Q: The target is phosphoribosyl-ATP pyrophosphatase from Clostridium novyi: MDNIDVIEELYNVILDRKENGKENSYTNYLFEKGIDKILKKVGEETTEVIVAAKNTNKDDLIAEVCDVIYHMVVLMVEKEVKLEDIKNELNKRRKKVGNKKPERRKIENI

The starting design is a 64-residue minibinder: SDEAIDELAKIVQKFAEKLAELAKNGKMDAESIAEAFLDFLEDFIELLEENEELRKAFFGDDDG

Co-folded model of the target and the binder:
């Protein structure tokens, strides 16, 4: 599975939680509190990654990075950044060394 | 490896600094935030591609 696909799955889960309103969900709490709370959490979790890195506990560092990613995806959904735009930009950046050009391969079977 | 962990911390620190800069400059619009996150994801994904043990720690054993 491509690592971009994992980000896509997380985005879709968080979007589903926003739209379907799972009760007592931490995700819904963040959306109810709004942008300032979400940004505060992103900053807090990012700081915790730096602290965890100094403490040499690999599991803590991994957990805190997951929290950063999670809160960033919540932020992206809150700001209505579309998943399609994220995917397109990531794919473009993976090709930035100029080894891939726009192509038409649909009907040429040679 | 401990080098991968150090690189991860640096990637997150760089992201945090970008977000702080955006907030300070009043540029917390969706496009600017998305760009900062995409820069982070690019570095993060590249690090995971180079470090299978780290990738498994984040996403679990998805293919054995």
């Amino acid at each position: 599975m491509d690592n971009i696909d994992v980000i896509e799955e997380l985005y879709n889960v968080i979007l589903d939680r926003k739209e379907n309103g799972k009760e007592n969900s931490y995700t819904n709490y963040l959306f109810e509190k709004g942008i300032d709370k979400i940004l505060k959490k992103v900053g807090e979790e990012t700081t915790e990654v730096i602290v965890a890195a100094k403490n040499t506990n690999k599991d803590d560092l991994i957990a805190e990075v997951c929290d950063v990613i999670y809160h960033m995806v919540v932020l992206m959904v809150e700001k209505e950044v579309k998943l399609e735009d994220i995917k397109n930009e990531l794919n473009k950046r993976r090709k930035k060394v100029g080894n891939k050009k726009p192509e038409r391969r649909k009907i040429e079977n040679i | 490896s401990d080098e991968a962990i150090d690189e991860l911390a640096k990637i997150v620190q760089k992201f945090a600094e970008k977000l702080a800069e955006l907030a300070k400059n009043g540029k917390m619009d969706a496009e600017s935030i998305a760009e900062a996150f995409l820069d982070f994801l690019e570095d993060f994904i590249e690090l995971l591609e180079e470090n299978e043990e780290l990738r498994k720690a984040f996403f679990g054993d998805d293919d054995g």

Where do they meet?

A: The binder's three helices cover a mostly helical, nonpolar surface that includes target Leu61, Val65, Ile69, Met72 and Met76, with charged residues such as target Lys58 and Arg93 alongside. All structures and changes in binding described here are predictions, not measurements. Each variant is built from and compared with the reference, the best design so far.

Q: What does p.Leu38Ala do in binder helix 2?

A: Predicted affinity increases greatly, and this becomes the reference. Leucine lies against target Ile86, Glu89 and Leu90; alanine gives up Ile86 and meets Arg93. The binder shifts, and helix 1 makes new contacts with target Ala53, Val68 and Leu75, although a salt bridge to target Arg94 disappears. The smaller side chain may let the whole binder settle more favorably.

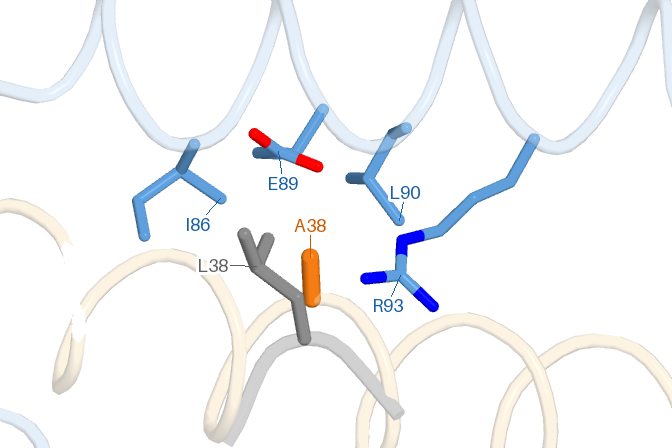
Binder p.Leu38Ala, with the old side chain gray, the new one orange, and target Ile86, Glu89, Leu90 and Arg93 blue. Throughout, dashed lines are the polar contacts of just the one model drawn; the description keeps to bonds found in a majority of the models.

Q: What about p.Phe15Tyr with p.Leu19Phe in helix 1?

A: This variant is predicted to bind worse and is dropped. Tyrosine only grazes target Met72, where phenylalanine rests in the reference. Binder position 19 trades target Leu39 for Met72, and binder Ile33 loses target Leu75. Either the hydroxyl or the added bulk may suit this nonpolar patch poorly.

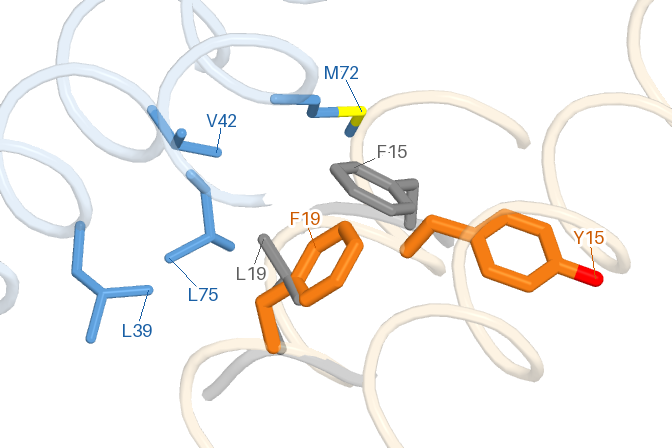
Binder p.Leu19Phe and p.Phe15Tyr beside target Leu39, Val42, Met72 and Leu75.

Q: And p.Leu19Gly with p.Leu54Asp in helix 3?

A: Predicted affinity decreases sharply, so the reference stands. Binder Leu19 normally contacts target Leu39 and Leu75, while binder Leu54 just brushes target Ile62. The variant cannot be placed reliably, so its contacts are unknown. Glycine removes a nonpolar side chain and tends to loosen helices, but the new charge could also contribute.

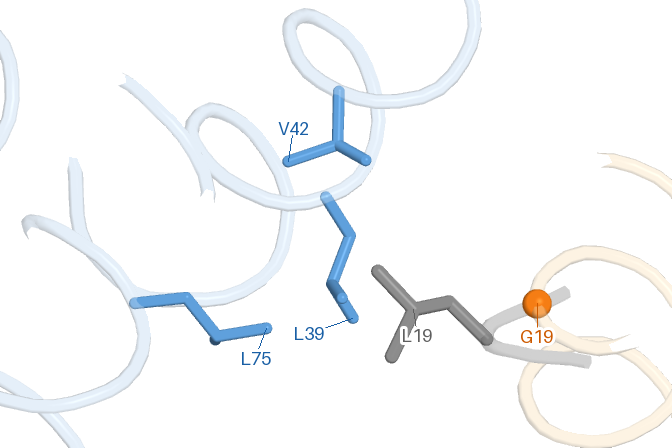
Binder p.Leu19Gly near target Leu39, Val42 and Leu75.

Q: How do p.Leu8Ala and p.Phe37Tyr fare, in helices 1 and 2?

A: Together they are predicted to be very damaging, and neither is kept. In the reference, binder Leu8 covers target Leu61 and Val65, and binder Phe37 sits among target Ile7, Met72, Met76 and Ile86. No dependable arrangement emerges for the variant. Lost packing and a buried hydroxyl are both plausible costs.

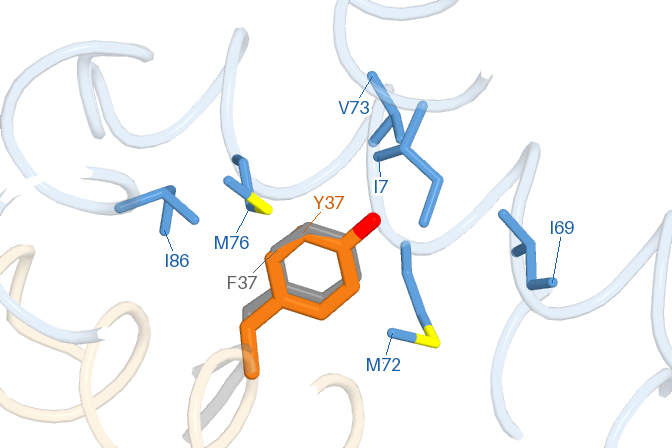
Binder p.Phe37Tyr among target Ile7, Met72, Met76 and Ile86.

Q: What happens with p.Phe37Trp and p.Glu42Lys, both in helix 2?

A: A much weaker binder is expected, and the reference stays. How it would sit is unclear. Tryptophan may crowd the space around target Met72 and Met76, while lysine replaces the salt-bridge partner of target Arg93 with a like charge.

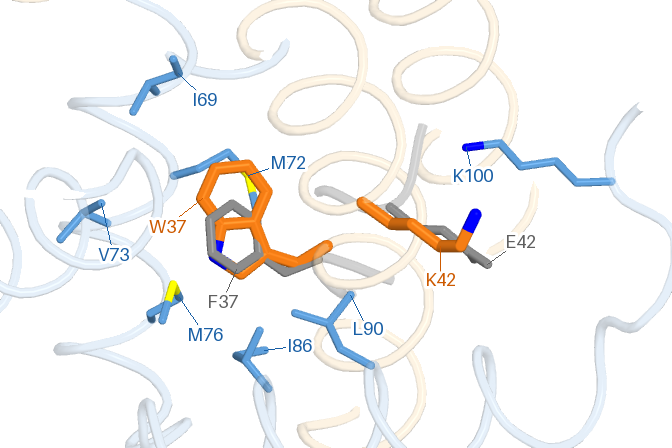
Binder p.Phe37Trp and p.Glu42Lys with target Met72, Met76, Ile86 and Leu90.

Q: And p.Leu19Glu in helix 1 with p.Phe40Tyr in helix 2?

A: The pair underperforms badly in silico and is discarded. Glutamate puts a charge where leucine meets target Leu39 and Leu75, and tyrosine adds a hydroxyl to a ring facing target Ile69 and Met72. Polar groups are costly to bury, though without a trustworthy complex that explanation is only an inference.

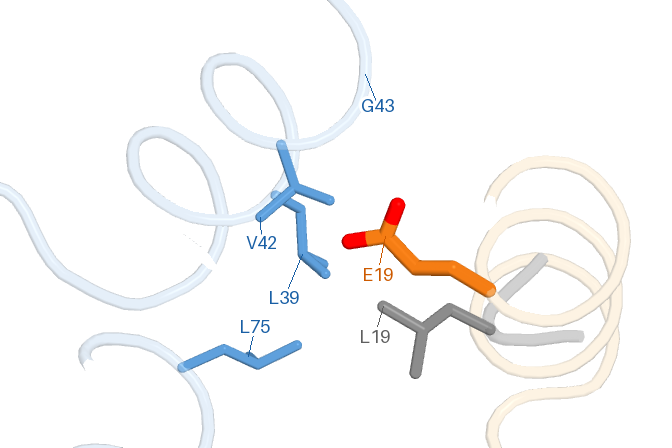
Binder p.Leu19Glu near target Leu39, Val42, Gly43 and Leu75.

Q: What comes of combining p.Asp6Glu, p.Phe15Leu and p.Phe44Ala?

A: Predicted affinity decreases, leaving the reference unchanged. Binder position 6 has no lasting target contact either way, and position 15 still reaches target Met72. In helix 2, alanine loses the ring's contacts with target Val65 and Ile69. That looks the likeliest cost, but the mutation is not isolated.

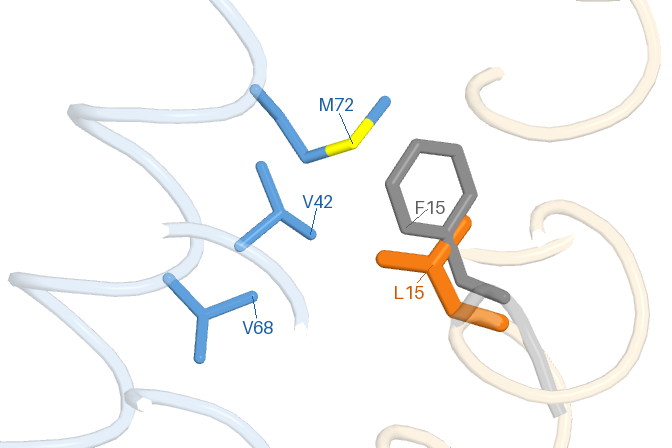
Binder p.Phe15Leu beside target Val42, Val68 and Met72.

Q: How about p.Phe37Glu, with p.Glu53Arg and p.Leu54Ala in helix 3?

A: This variant is expected to be a weaker binder and is set aside. Glutamate retains target Met72 and Met76 but loses Ile7 and Ile86, and its charge probably fits poorly there. Binder positions 53 and 54 lose their faint contacts with target Lys58 and Ile62, respectively.

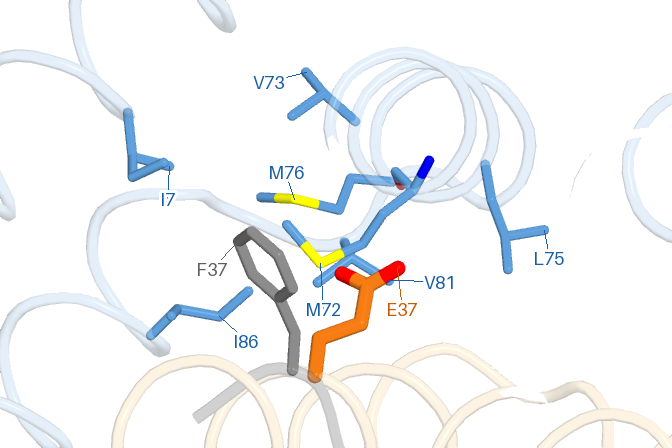
Binder p.Phe37Glu among target Ile7, Met72, Met76 and Ile86.

Q: What does p.Ile33Trp do alone, in helix 2?

A: It is predicted to bind far worse, so isoleucine stays. Isoleucine fits against target Leu75, Lys79 and Val81, whereas tryptophan lies against Leu39, Val42, Met72 and Leu75. The binder moves, and helix 1 loses its contacts with target Ala53, Val68 and Leu75. The large ring seems to find room at the expense of packing elsewhere.

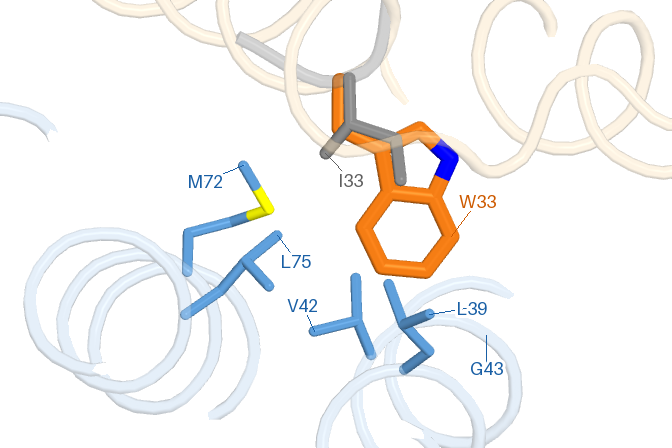
Binder p.Ile33Trp near target Leu39, Val42, Met72 and Leu75, with the old binder overlaid on the new pose.

Q: And p.Phe15Leu together with p.Ala38Leu?

A: The pair outperforms the reference in silico and replaces it. Binder Leu15 keeps target Met72, and Leu38 regains target Ile86. Binder Leu19 now reaches target Met72 while binder Phe40 loses it, and binder Glu49 recovers its salt bridge to target Arg94. Since alanine alone is favored at 38, the gain may come from Leu15 or from the combination; the contacts do not settle it.

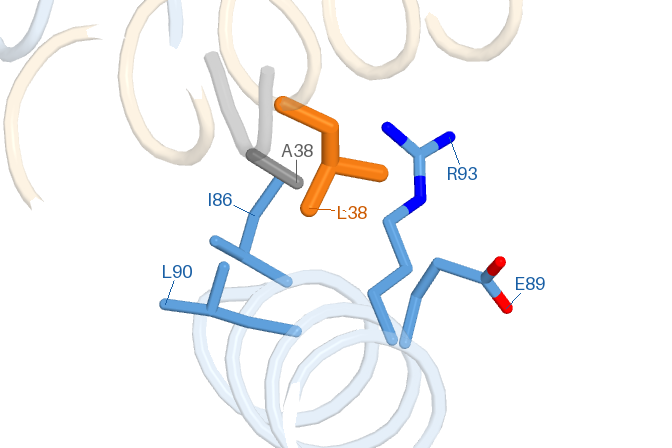
Binder p.Ala38Leu beside target Ile86, Glu89, Leu90 and Arg93.

Q: What about p.Ile45Phe, further along helix 2?

A: It is predicted to be advantageous and joins the reference. Isoleucine contacts target Asn3, and phenylalanine extends to Ile4 as well. The longer side chain probably covers more nonpolar surface near the target's N terminus.

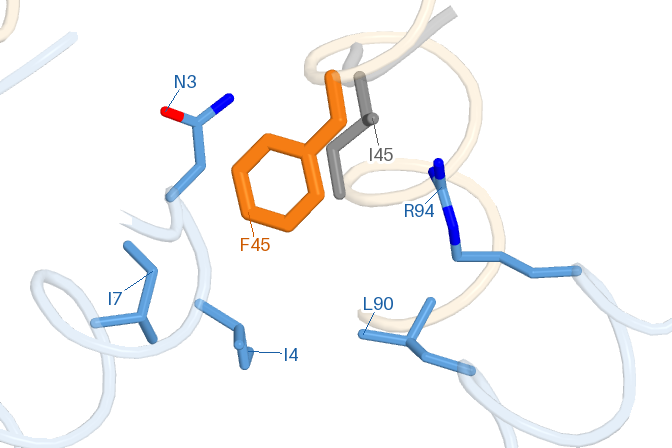
Binder p.Ile45Phe near target Asn3, Ile4 and Ile7.

Q: How do p.Ile5Phe in helix 1 and p.Ala34Val in helix 2 fare?

A: Predicted affinity decreases steeply, and the variant is dropped. Binder position 5 keeps target Leu61 but exchanges Ala53 for Lys58 and Ile62. Valine adds target Met76 to alanine's contact with Val81, while binder Phe45 loses target Ile4. This variant alone cannot show which mutation is responsible.

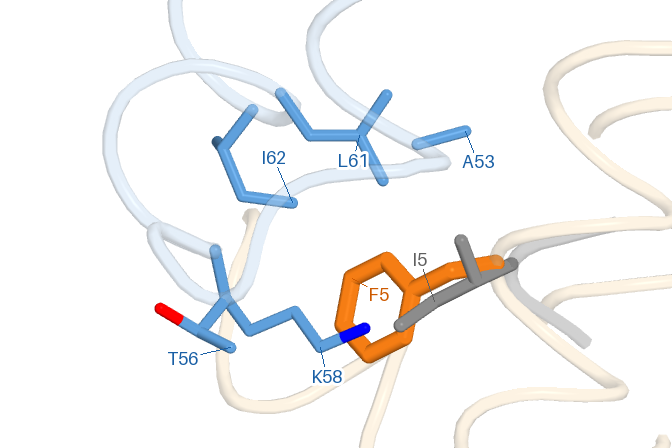
Binder p.Ile5Phe with target Ala53, Lys58, Leu61 and Ile62.

Q: And p.Ala34Val by itself?

A: It is predicted to be highly damaging, so alanine remains. Valine again reaches target Met76, but the binder shifts, separating its Val12 from target Val68 and its Phe45 from target Ile4. A branched side chain may wedge these closely spaced surfaces apart, which could explain the previous result too.

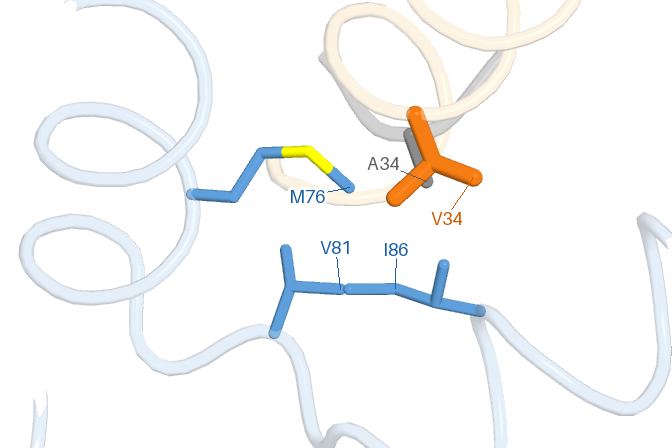
Binder p.Ala34Val beside target Met76, Val81 and Ile86.

Q: What does p.Val12Asn do in helix 1?

A: The variant is expected to be a far weaker binder and is not kept. Valine nestles among target Thr46, Val49 and Val68; with asparagine, the binder's placement is uncertain. The amide probably lacks enough hydrogen-bond partners in this largely nonpolar spot.

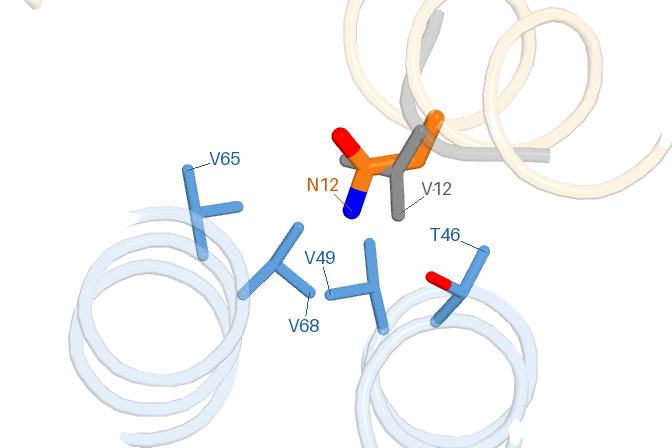
Binder p.Val12Asn among target Thr46, Val49, Val65 and Val68.

Q: And p.Ile33Arg?

A: It underperforms severely in silico, and the reference holds. No reliable complex shows what replaces isoleucine's contacts with target Leu75, Lys79 and Val81. Arginine is long and would bring positive charge near that lysine. Taken with tryptophan, it suggests a preference for a compact nonpolar side chain.

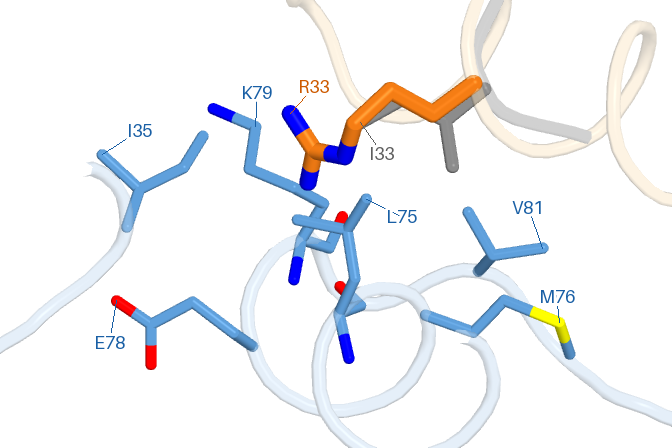
Binder p.Ile33Arg near target Leu75, Lys79 and Val81, with the variant overlaid on the earlier design's pose.

Q: What about p.Ile5Phe, p.Ala30Pro and p.Leu38Ala together?

A: This variant is predicted to bind better and becomes the reference. Binder Phe5 keeps target Ala53 and Leu61 and adds Thr56 and Lys58. Binder Pro30 rests on target Val81, which alanine only skims, and sits at the start of helix 2, where proline is usually accommodated. Binder Ala38 releases target Ile86 as binder Phe37 picks it up. No single mutation can take the credit.

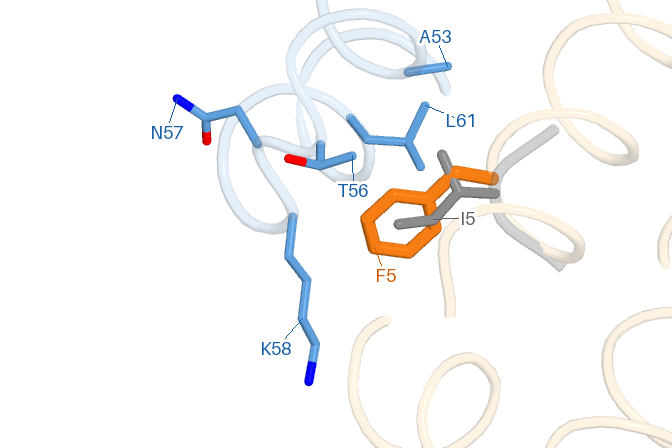
Binder p.Ile5Phe beside target Ala53, Thr56, Lys58 and Leu61.

Q: Which design is best overall?

A: The current reference, which is predicted to bind far better than the start. It carries p.Ile5Phe, p.Phe15Leu, p.Ala30Pro, p.Leu38Ala and p.Ile45Phe: SDEAFDELAKIVQKLAEKLAELAKNGKMDPESIAEAFADFLEDFFELLEENEELRKAFFGDDDG

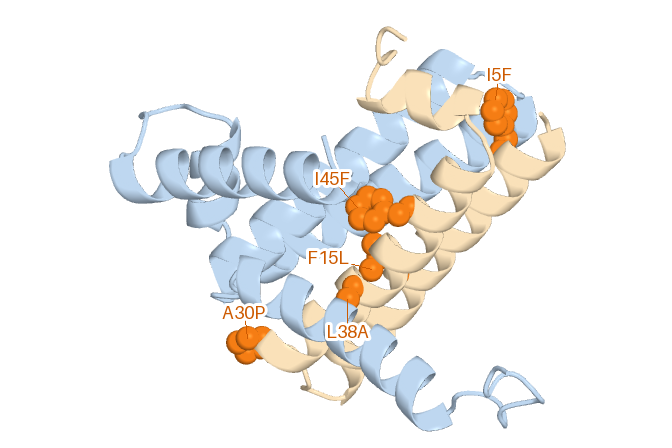
The whole final complex, with the target pale blue, the binder pale orange and side chains that differ from the start as orange spheres.

Q: What does this target want from a binder?

A: The predictions favor a broad nonpolar face with carefully sized side chains. Binder Leu8, Val12, Leu15, Leu19 and Ile33 supply aliphatic packing, while binder Phe37, Phe40, Phe44 and Phe58 cover the target helix from Ile62 to Met76. Toward the edges, phenylalanine is favored at binder position 45, whereas Phe5 and Pro30, like Leu15, have support only in combination. Binder Asp39 and Glu42 provide acidic partners for target Arg93.

Small residues matter too: the predictions favor alanine at binder position 34 and, in the only isolated comparison, at 38, although leucine there also appears in an improved variant. They disfavor extra bulk at 33 or 34 and a polar amide at 12. Less directly, the combined variants argue against charges or hydroxyls on the nonpolar face, trimming Leu8, Leu19 or Phe44, and reversing the charge at 42. A larger side chain can gain local contacts and still lower predicted affinity, so what it does to the rest of the interface counts as well.